A site that mixes aliphatic, aromatic and charged side chains across strands, loops and a helix poses a problem of compensation: a binder must fit its shape while replacing the hydrogen bonds lost with displaced water. Here the site belonged to a peptidoglycan recognition protein from hard ticks (Ixodidae), and the binder was a nanobody (VHH). All structures and binding outcomes were computed rather than measured.

Target sequence: MKDPRARYVFIHHTTGPQCRDRASCSRSIRGHQNYHMDHNGWADIGYSFLVGGDGRVYEGRGWGRVGAHTKGYNSNGIAISFVGDFTTATPSNSMLNAAKNLIACGVKMVC

Starting nanobody: QVQLVESGGGLVQAGGSLRLSCAASGRTSSILSMGWFRQAPGKEREIVGAINLRGGNPYYADSVRGRVTISRDYAQNTVYLQMNSLKPEDTAVYYCAAAGFLLPPFGRFDALYDYWGQGTQVTVSS

Here is the predicted structure of the unmutated complex.
């Protein structure tokens, strides 16, 4: 990321099962990380941050590294991915609030 | 600082068609995602369809796939929902929503949409 105050925020989900505590969320995120690195050949997980079903924010590439999440926008945006499949399920209020707080924090550069 | 106003709702017989409009005003250059949602009495609000204004194909919910089309008019800052082959179960209040983020054009991310219209009633009689 050339500018840590990226101009765009992209919301994603990882698909797959939700997680509900630090242990299961960490395992799930390591699984997604391994898949991105082993099958896609990327240097790290493609997302900047992830939000687990436990309401915690997990660091992927962080604010300062270019992501691999959205074609054409990896260098000018960050991606926040909800762990799980939210095609029909709604993320919990704690997950939504964590994402909103992270975005607000990033805009102010006080994270 | 963005206002959304829906119009075009009304009463229509089953099998009929209706076109809804969503006019955006204010700081519309900050909008990157737009969606149509609906809420029938006693039901949770559900997505009808959505688009990302930076590209990609529109998304349509399975319950309406093949019967609706989302289009847009950049010159008028307006997004449309064309609904065909309407059924009584399509009766609902229809909402336009917008976000300053690139949201997935599917799923239950409605709480992340920042701006909402007041809704327009669509009633499909049998």
């Amino acid at each position: 990321m050339k500018d840590p105050r990226a101009r765009y925020v992209f919301i994603h989900h990882t698909t797959g099962p939700q997680c509900r505590d630090r242990a299961s969320c960490s395992r799930s995120i390591r699984g997604h990380q391994n898949y991105h690195m082993d099958h896609n050949g990327w240097a790290d997980i493609g997302y900047s941050f992830l939000v687990g079903g436990d309401g915690r924010v997990y660091e992927g590439r962080g604010w300062g590294r270019v992501g691999a999440h959205t074609k054409g926008y990896n260098s000018n945006g960050i991606a926040i991915s909800f762990v799980g499949d939210f095609t029909t399920a709604t993320p919990s209020n704690s997950m939504l609030n964590a994402a909103k707080n992270l975005i607000a924090c990033g805009v102010k550069m006080v994270c | 600082q963005v206002q959304l106003v829906e119009s075009g709702g009304g009463l229509v017989q089953a099998g009929g068609s209706l076109r809804l409009s969503c006019a955006a005003s204010g700081r519309t250059s900050s909008i990157l995602s737009m969606g149509w949602f609906r809420q029938a009495p006693g039901k949770e609000r559900e997505i009808v369809g959505a688009i990302n204004l930076r590209g990609g194909n529109p998304y349509y919910a399975d319950s309406v796939r093949g019967r609706v089309t989302i289009s847009r008019d950049y010159a008028q800052n307006t997004v449309y929902l064309q609904m065909n082959s309407l059924k009584p179960e399509d009766t609902a209040v229809y909402y336009c929503a917008a976000a300053g983020f690139l949201l997935p054009p599917f799923g239950r991310f409605d709480a992340l949409y920042d701006y909402w219209g007041q809704g327009t009633q669509v009633t499909v009689s049998s």

Residues were numbered sequentially along each chain, not by an antibody scheme. Every change was made in the nanobody, and each variant was compared with its parent, the best design up to that point.

Variant F109H gave a predicted loss of affinity. F109, in CDR3, had rested against target P91, and the smaller, more polar imidazole may have suited the proline ring less well. The variant could not be placed reliably on the target, and F109 was kept.

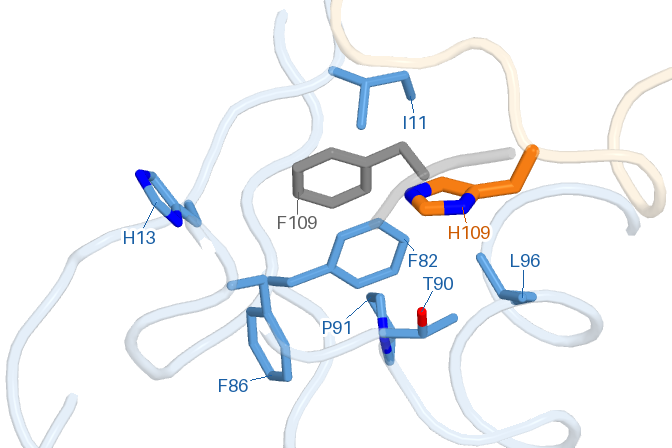
F109H near target F82, F86 and P91, with the old side chain in gray, the new in orange and target residues in blue. These views use one predicted model apiece and draw its polar contacts as dashes; some don't hold up in repeat predictions, and the text doesn't count them.

Once L112R was in the sequence, predicted affinity was lower. This CDR3 leucine had lain against the target's helical residues L96 and K100. No dependable arrangement emerged for arginine, which plausibly brought like charge too near the lysine. The parent was retained.

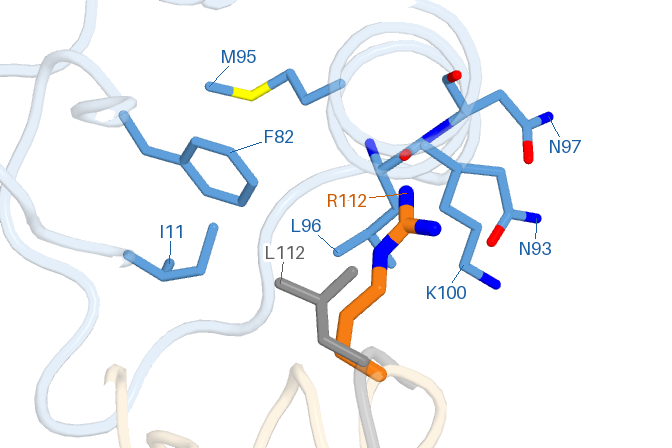
L112R, superposed on the parent's pose, near target L96 and K100.

With F101K, binding was expected to be poorer. F101 of CDR3 had covered target V9 and I103, an aliphatic pair that would offer little compensation for burying a charge. The variant's binding mode was uncertain, and the change was dropped.

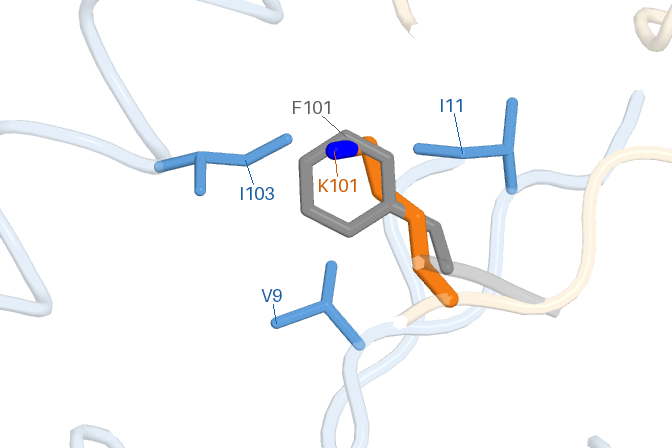
F101K beside target V9, I11 and I103.

When R54M/F106L was introduced, predicted affinity rose. In CDR2, R54 had only grazed target Y8, whereas methionine settled against target Y8, F10 and Y73, aromatic partners well suited to a flexible thioether. In CDR3, position 106 exchanged contact with target H13 for T87. Neither change was tested alone, so neither could be credited, and both passed into the new parent.

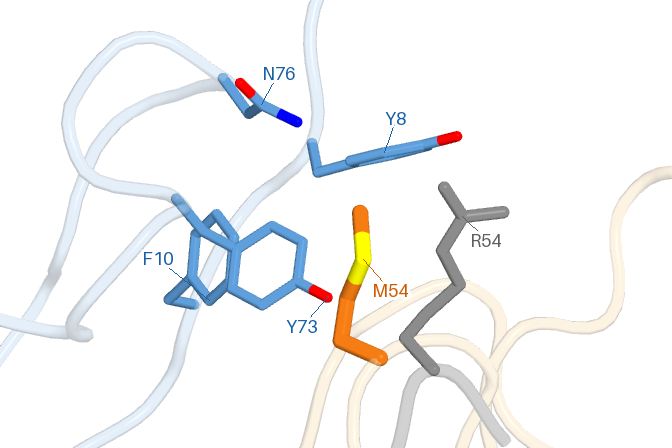
R54M among target Y8, F10, Y73 and N76.

The binder with R108N/F109W was predicted to underperform this parent. R108 of CDR3 had formed a main-chain hydrogen bond with target F86 and lain along T88, A89 and T90; N108 made only a backbone hydrogen bond to target T90. F109 by now occupied a pocket of target I11, H13, F82, F86 and P91. Tryptophan added a hydrogen bond to the target's F86 backbone but left H13, which binder L106 now touched, and binder L112 lost target I11. The two changes could not be separated, and neither was kept.

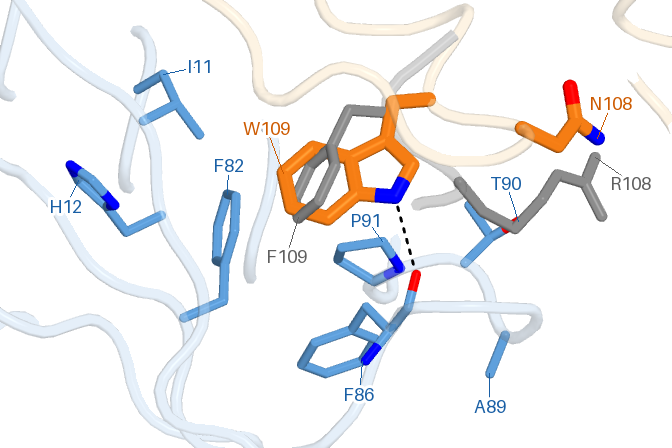
R108N/F109W near target I11, F82, F86, T90 and P91.

F109L was of interest because it severely impaired predicted binding. Leucine preserved hydrophobicity but lacked the broad ring that had met target H13, F82, F86 and P91. Size or aromaticity therefore seemed to matter, although no trustworthy complex was obtained. Phenylalanine stayed.

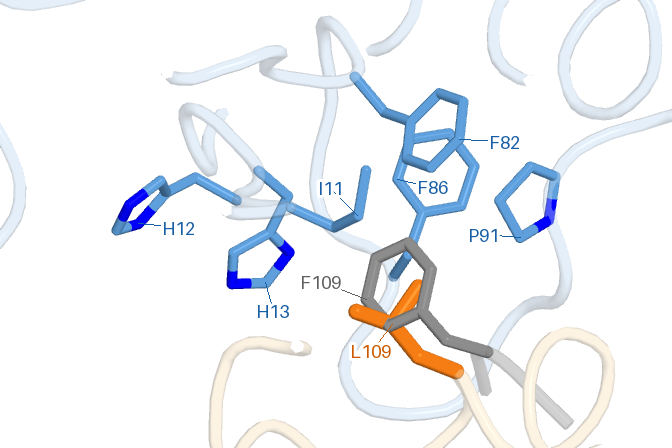
F109L among target I11, H13, F82, F86 and P91.

Variant F109R gave a large predicted loss and was discarded. Its placement was unresolved, but a charged guanidinium would presumably be costly in the mostly apolar pocket around target I11, F82 and F86.

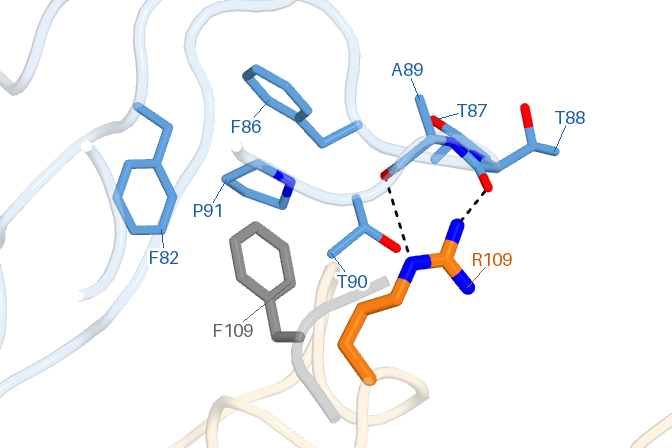
F109R near target F82, F86 and P91.

Once A111G was in place, computed affinity was higher. This CDR3 position gave up alanine's contact with target L96 and formed a backbone hydrogen bond to target K100, as it had in the starting design. Binder D114 also gained a salt bridge to that lysine. Removing the methyl group may have let the loop settle better against the helix, and the change was carried forward.

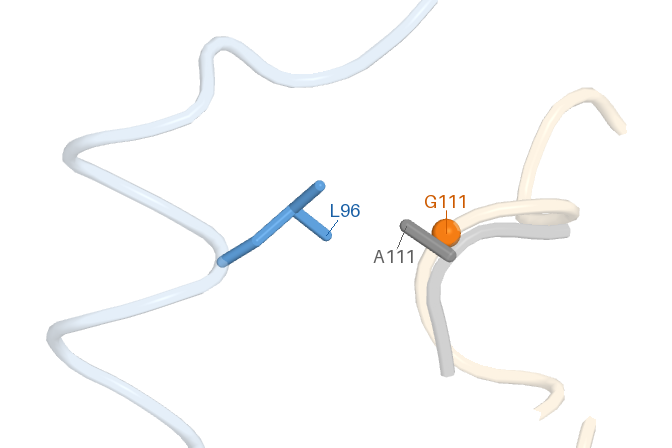
A111G beside target L96.

With P104R, binding was expected to be far poorer. P104 of CDR3 had touched target I11, and arginine yielded no well-defined complex. Loss of apolar contact or of proline's backbone restraint could have been responsible. The parent stood.

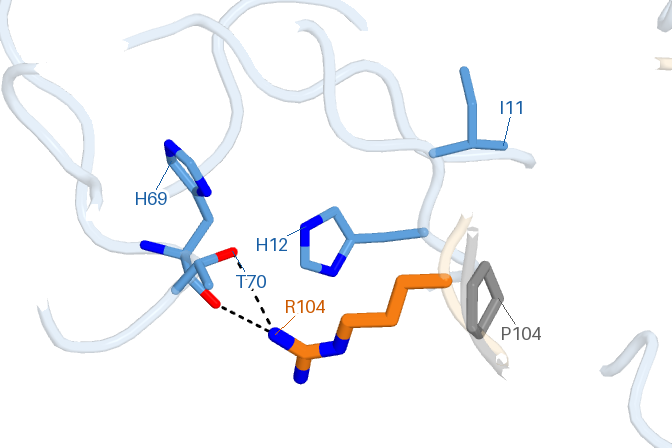
P104R near target I11, H12, H69 and T70.

When G111H was introduced, predicted affinity fell sharply. Glycine's backbone had bonded to target K100, and an imidazole may have been too bulky for that approach, though the variant's geometry remained uncertain. Glycine was retained.

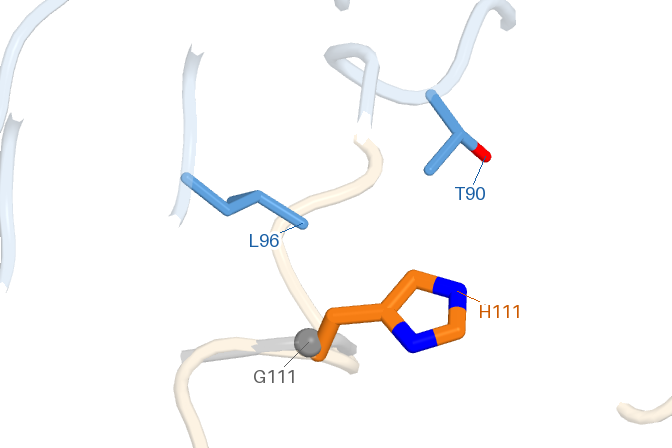
G111H near target T90 and L96.

The binder with L102I was predicted to outbind the parent and replaced it. This CDR3 residue kept its strand-like backbone hydrogen bonds with target V9 and I11 and its contact with F10, while losing contact with Y8. The contacts did not explain the gain; one possibility was that β-branching favored the extended backbone.

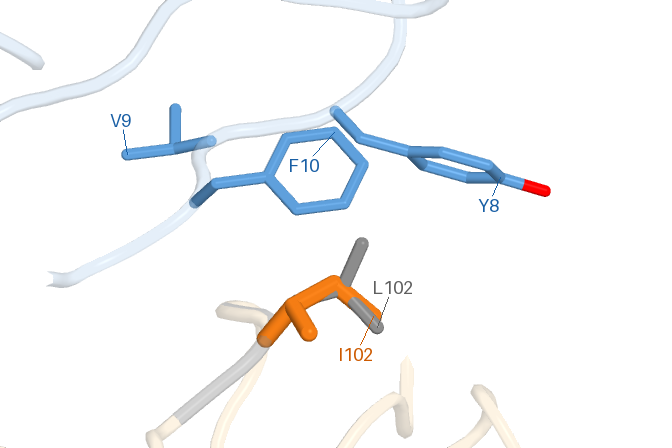
L102I alongside target Y8, V9 and F10.

P104R, repeated in the new parent, merited attention because it again greatly impaired predicted binding. Proline had still touched target I11, and arginine again gave no reliable placement, suggesting that the preference held with either residue at binder position 102. Proline stayed.

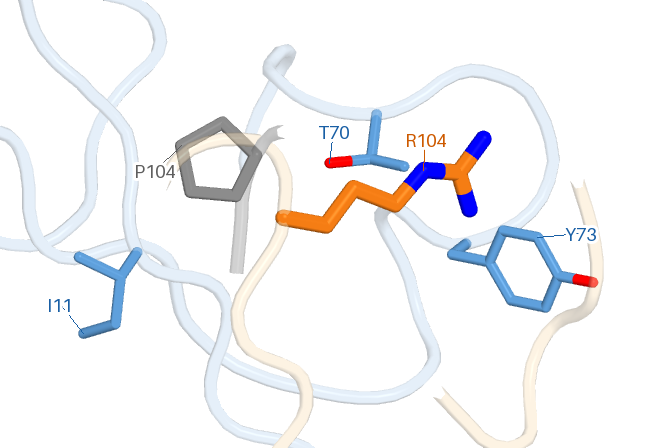
P104R near target I11, T70 and Y73.

Variant F109H, revisited in this background, gave a large predicted loss and was set aside. Histidine bonded to the backbone of target F86 and A89 but, of the pocket's packing partners, retained only P91. Binder R108 lost its bond to target F86 and its contact with T90, and binder P104 lost target I11. New contacts from binder M54, F101 and P105, like the added hydrogen bonds, apparently did not repay the vacated pocket.

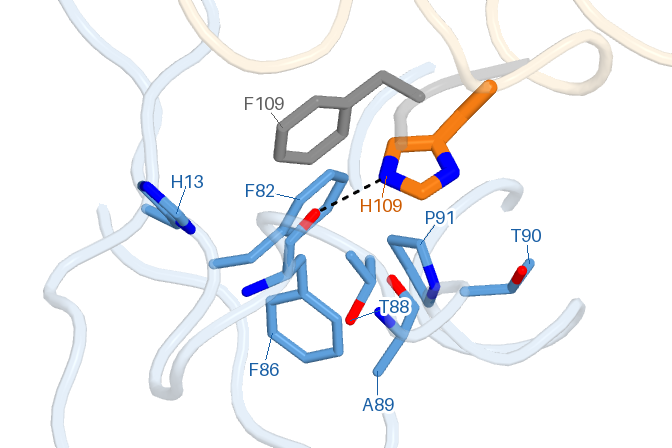
F109H near target H13, F82, F86, A89 and P91.

Once G111V was present, modelled affinity was much lower. Valine touched target L96, but the backbone bond and the binder's D114 salt bridge to target K100 both disappeared, and binder L112 lost target F82. Together with alanine and histidine, this suggested that a side chain here hindered the approach to the lysine. Glycine was kept.

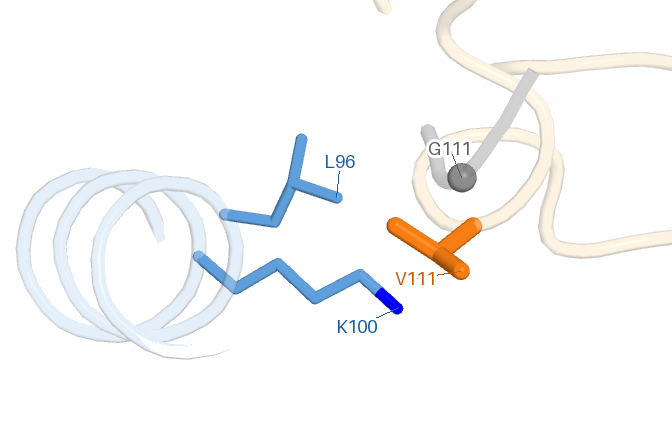
G111V beside target L96 and K100.

With F101Y, binding was expected to be better, and this variant became the parent. Tyrosine covered target V9 and I103 just as phenylalanine had. No hydrogen bond appeared for the hydroxyl, so the contacts left the improvement unexplained.

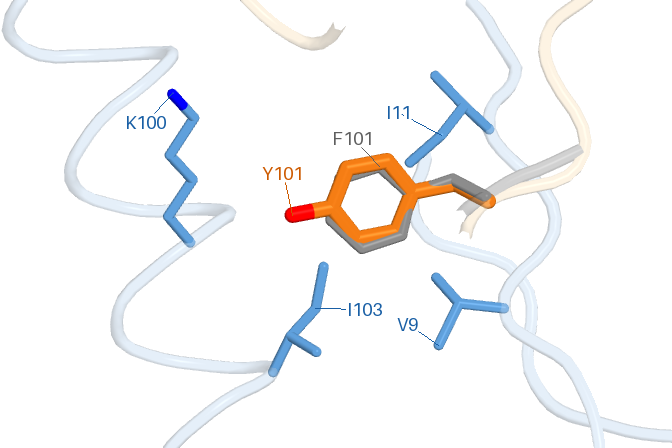
F101Y near target V9, I11, K100 and I103.

When Y101T was introduced, predicted affinity fell steeply. Threonine kept target V9 but no longer reached I103, and the salt bridge from binder D114 to target K100 was lost. An aromatic ring seemed better able to span strand and helix, and tyrosine remained.

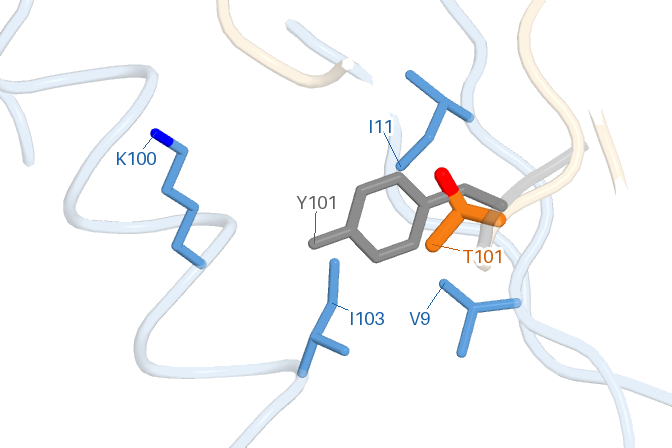
Y101T near target V9, I11, K100 and I103.

The binder with I102R was predicted to fall far short of the parent and was dropped. Isoleucine had paired with the backbone of target V9 and I11 while leaning on F10. A long, charged side chain may have upset this arrangement, but no credible complex was available to confirm it.

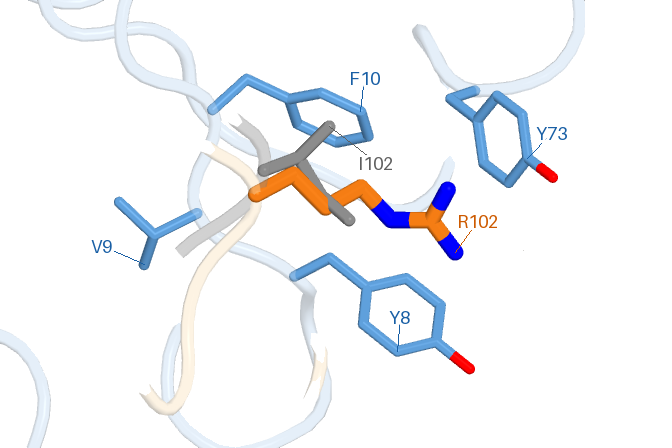
I102R near target Y8, V9, F10 and Y73.

F109W alone was of interest because it left predicted binding about the same. The indole met the same target residues as phenylalanine (I11, H13, F82, F86 and P91), so the pocket appeared to accept a larger aromatic group. This pointed to R108N in the earlier paired loss, although the parents differed. F109 was retained.

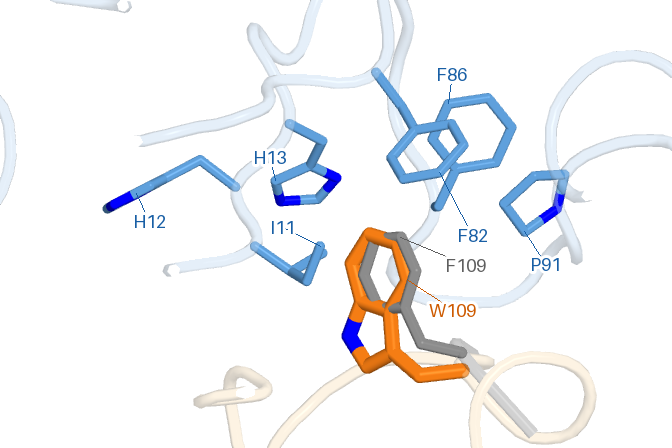
F109W among target I11, H13, F82, F86 and P91.

Variant G107Y gave a large predicted loss and was not kept. G107 of CDR3 had only brushed target F86 and T87, and tyrosine found no persistent partner. Binder L53, P104 and L106 lost target Y8, I11 and T87, respectively, while binder M54 gained target Y8 and binder P105 gained target H12 and H13. These scattered shifts suggested that glycine supported the loop's shape.

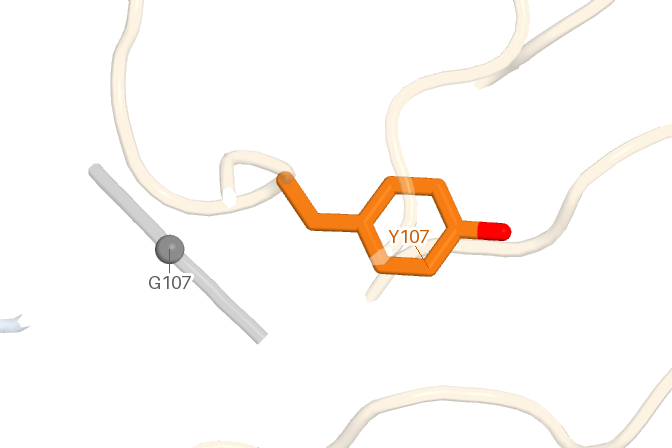
G107Y, with the parent superposed on the variant's pose and no target residue close enough to be drawn.

The best design overall carried R54M/F101Y/L102I/F106L/A111G. It was predicted to bind far better than the starting nanobody, with a confidently modelled interface.

Final nanobody: QVQLVESGGGLVQAGGSLRLSCAASGRTSSILSMGWFRQAPGKEREIVGAINLMGGNPYYADSVRGRVTISRDYAQNTVYLQMNSLKPEDTAVYYCAAAGYILPPLGRFDGLYDYWGQGTQVTVSS

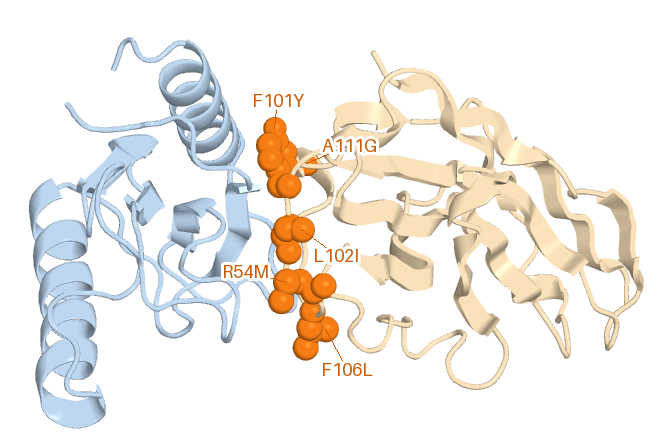
The final complex, with the target in pale blue, the binder in pale orange and side chains differing from the start as orange spheres.

Overall, the predictions favored a largely apolar CDR3 secured by backbone hydrogen bonds. At binder position 109, the pocket around target F82 and F86 preferred phenylalanine or tryptophan to histidine, leucine or arginine. Position 101 favored an aromatic ring, best as tyrosine, across target V9 and I103, and position 102 favored isoleucine paired with the target strand. Binder P104 and L112 supplied apolar contact at target I11, with L112 also reaching the helix, while binder R108 followed the target loop from F86 to T90. Glycine was preferred at 107 and at 111, where it accompanied the salt bridge from binder D114 to target K100. Binder M54, finally against target F10, T70 and Y73, and binder L106, against target T87, were supported only as a pair. The predictions disfavored positive charge at 101, 102, 104, 109 and 112, smaller replacements for either aromatic anchor, and added bulk at either glycine.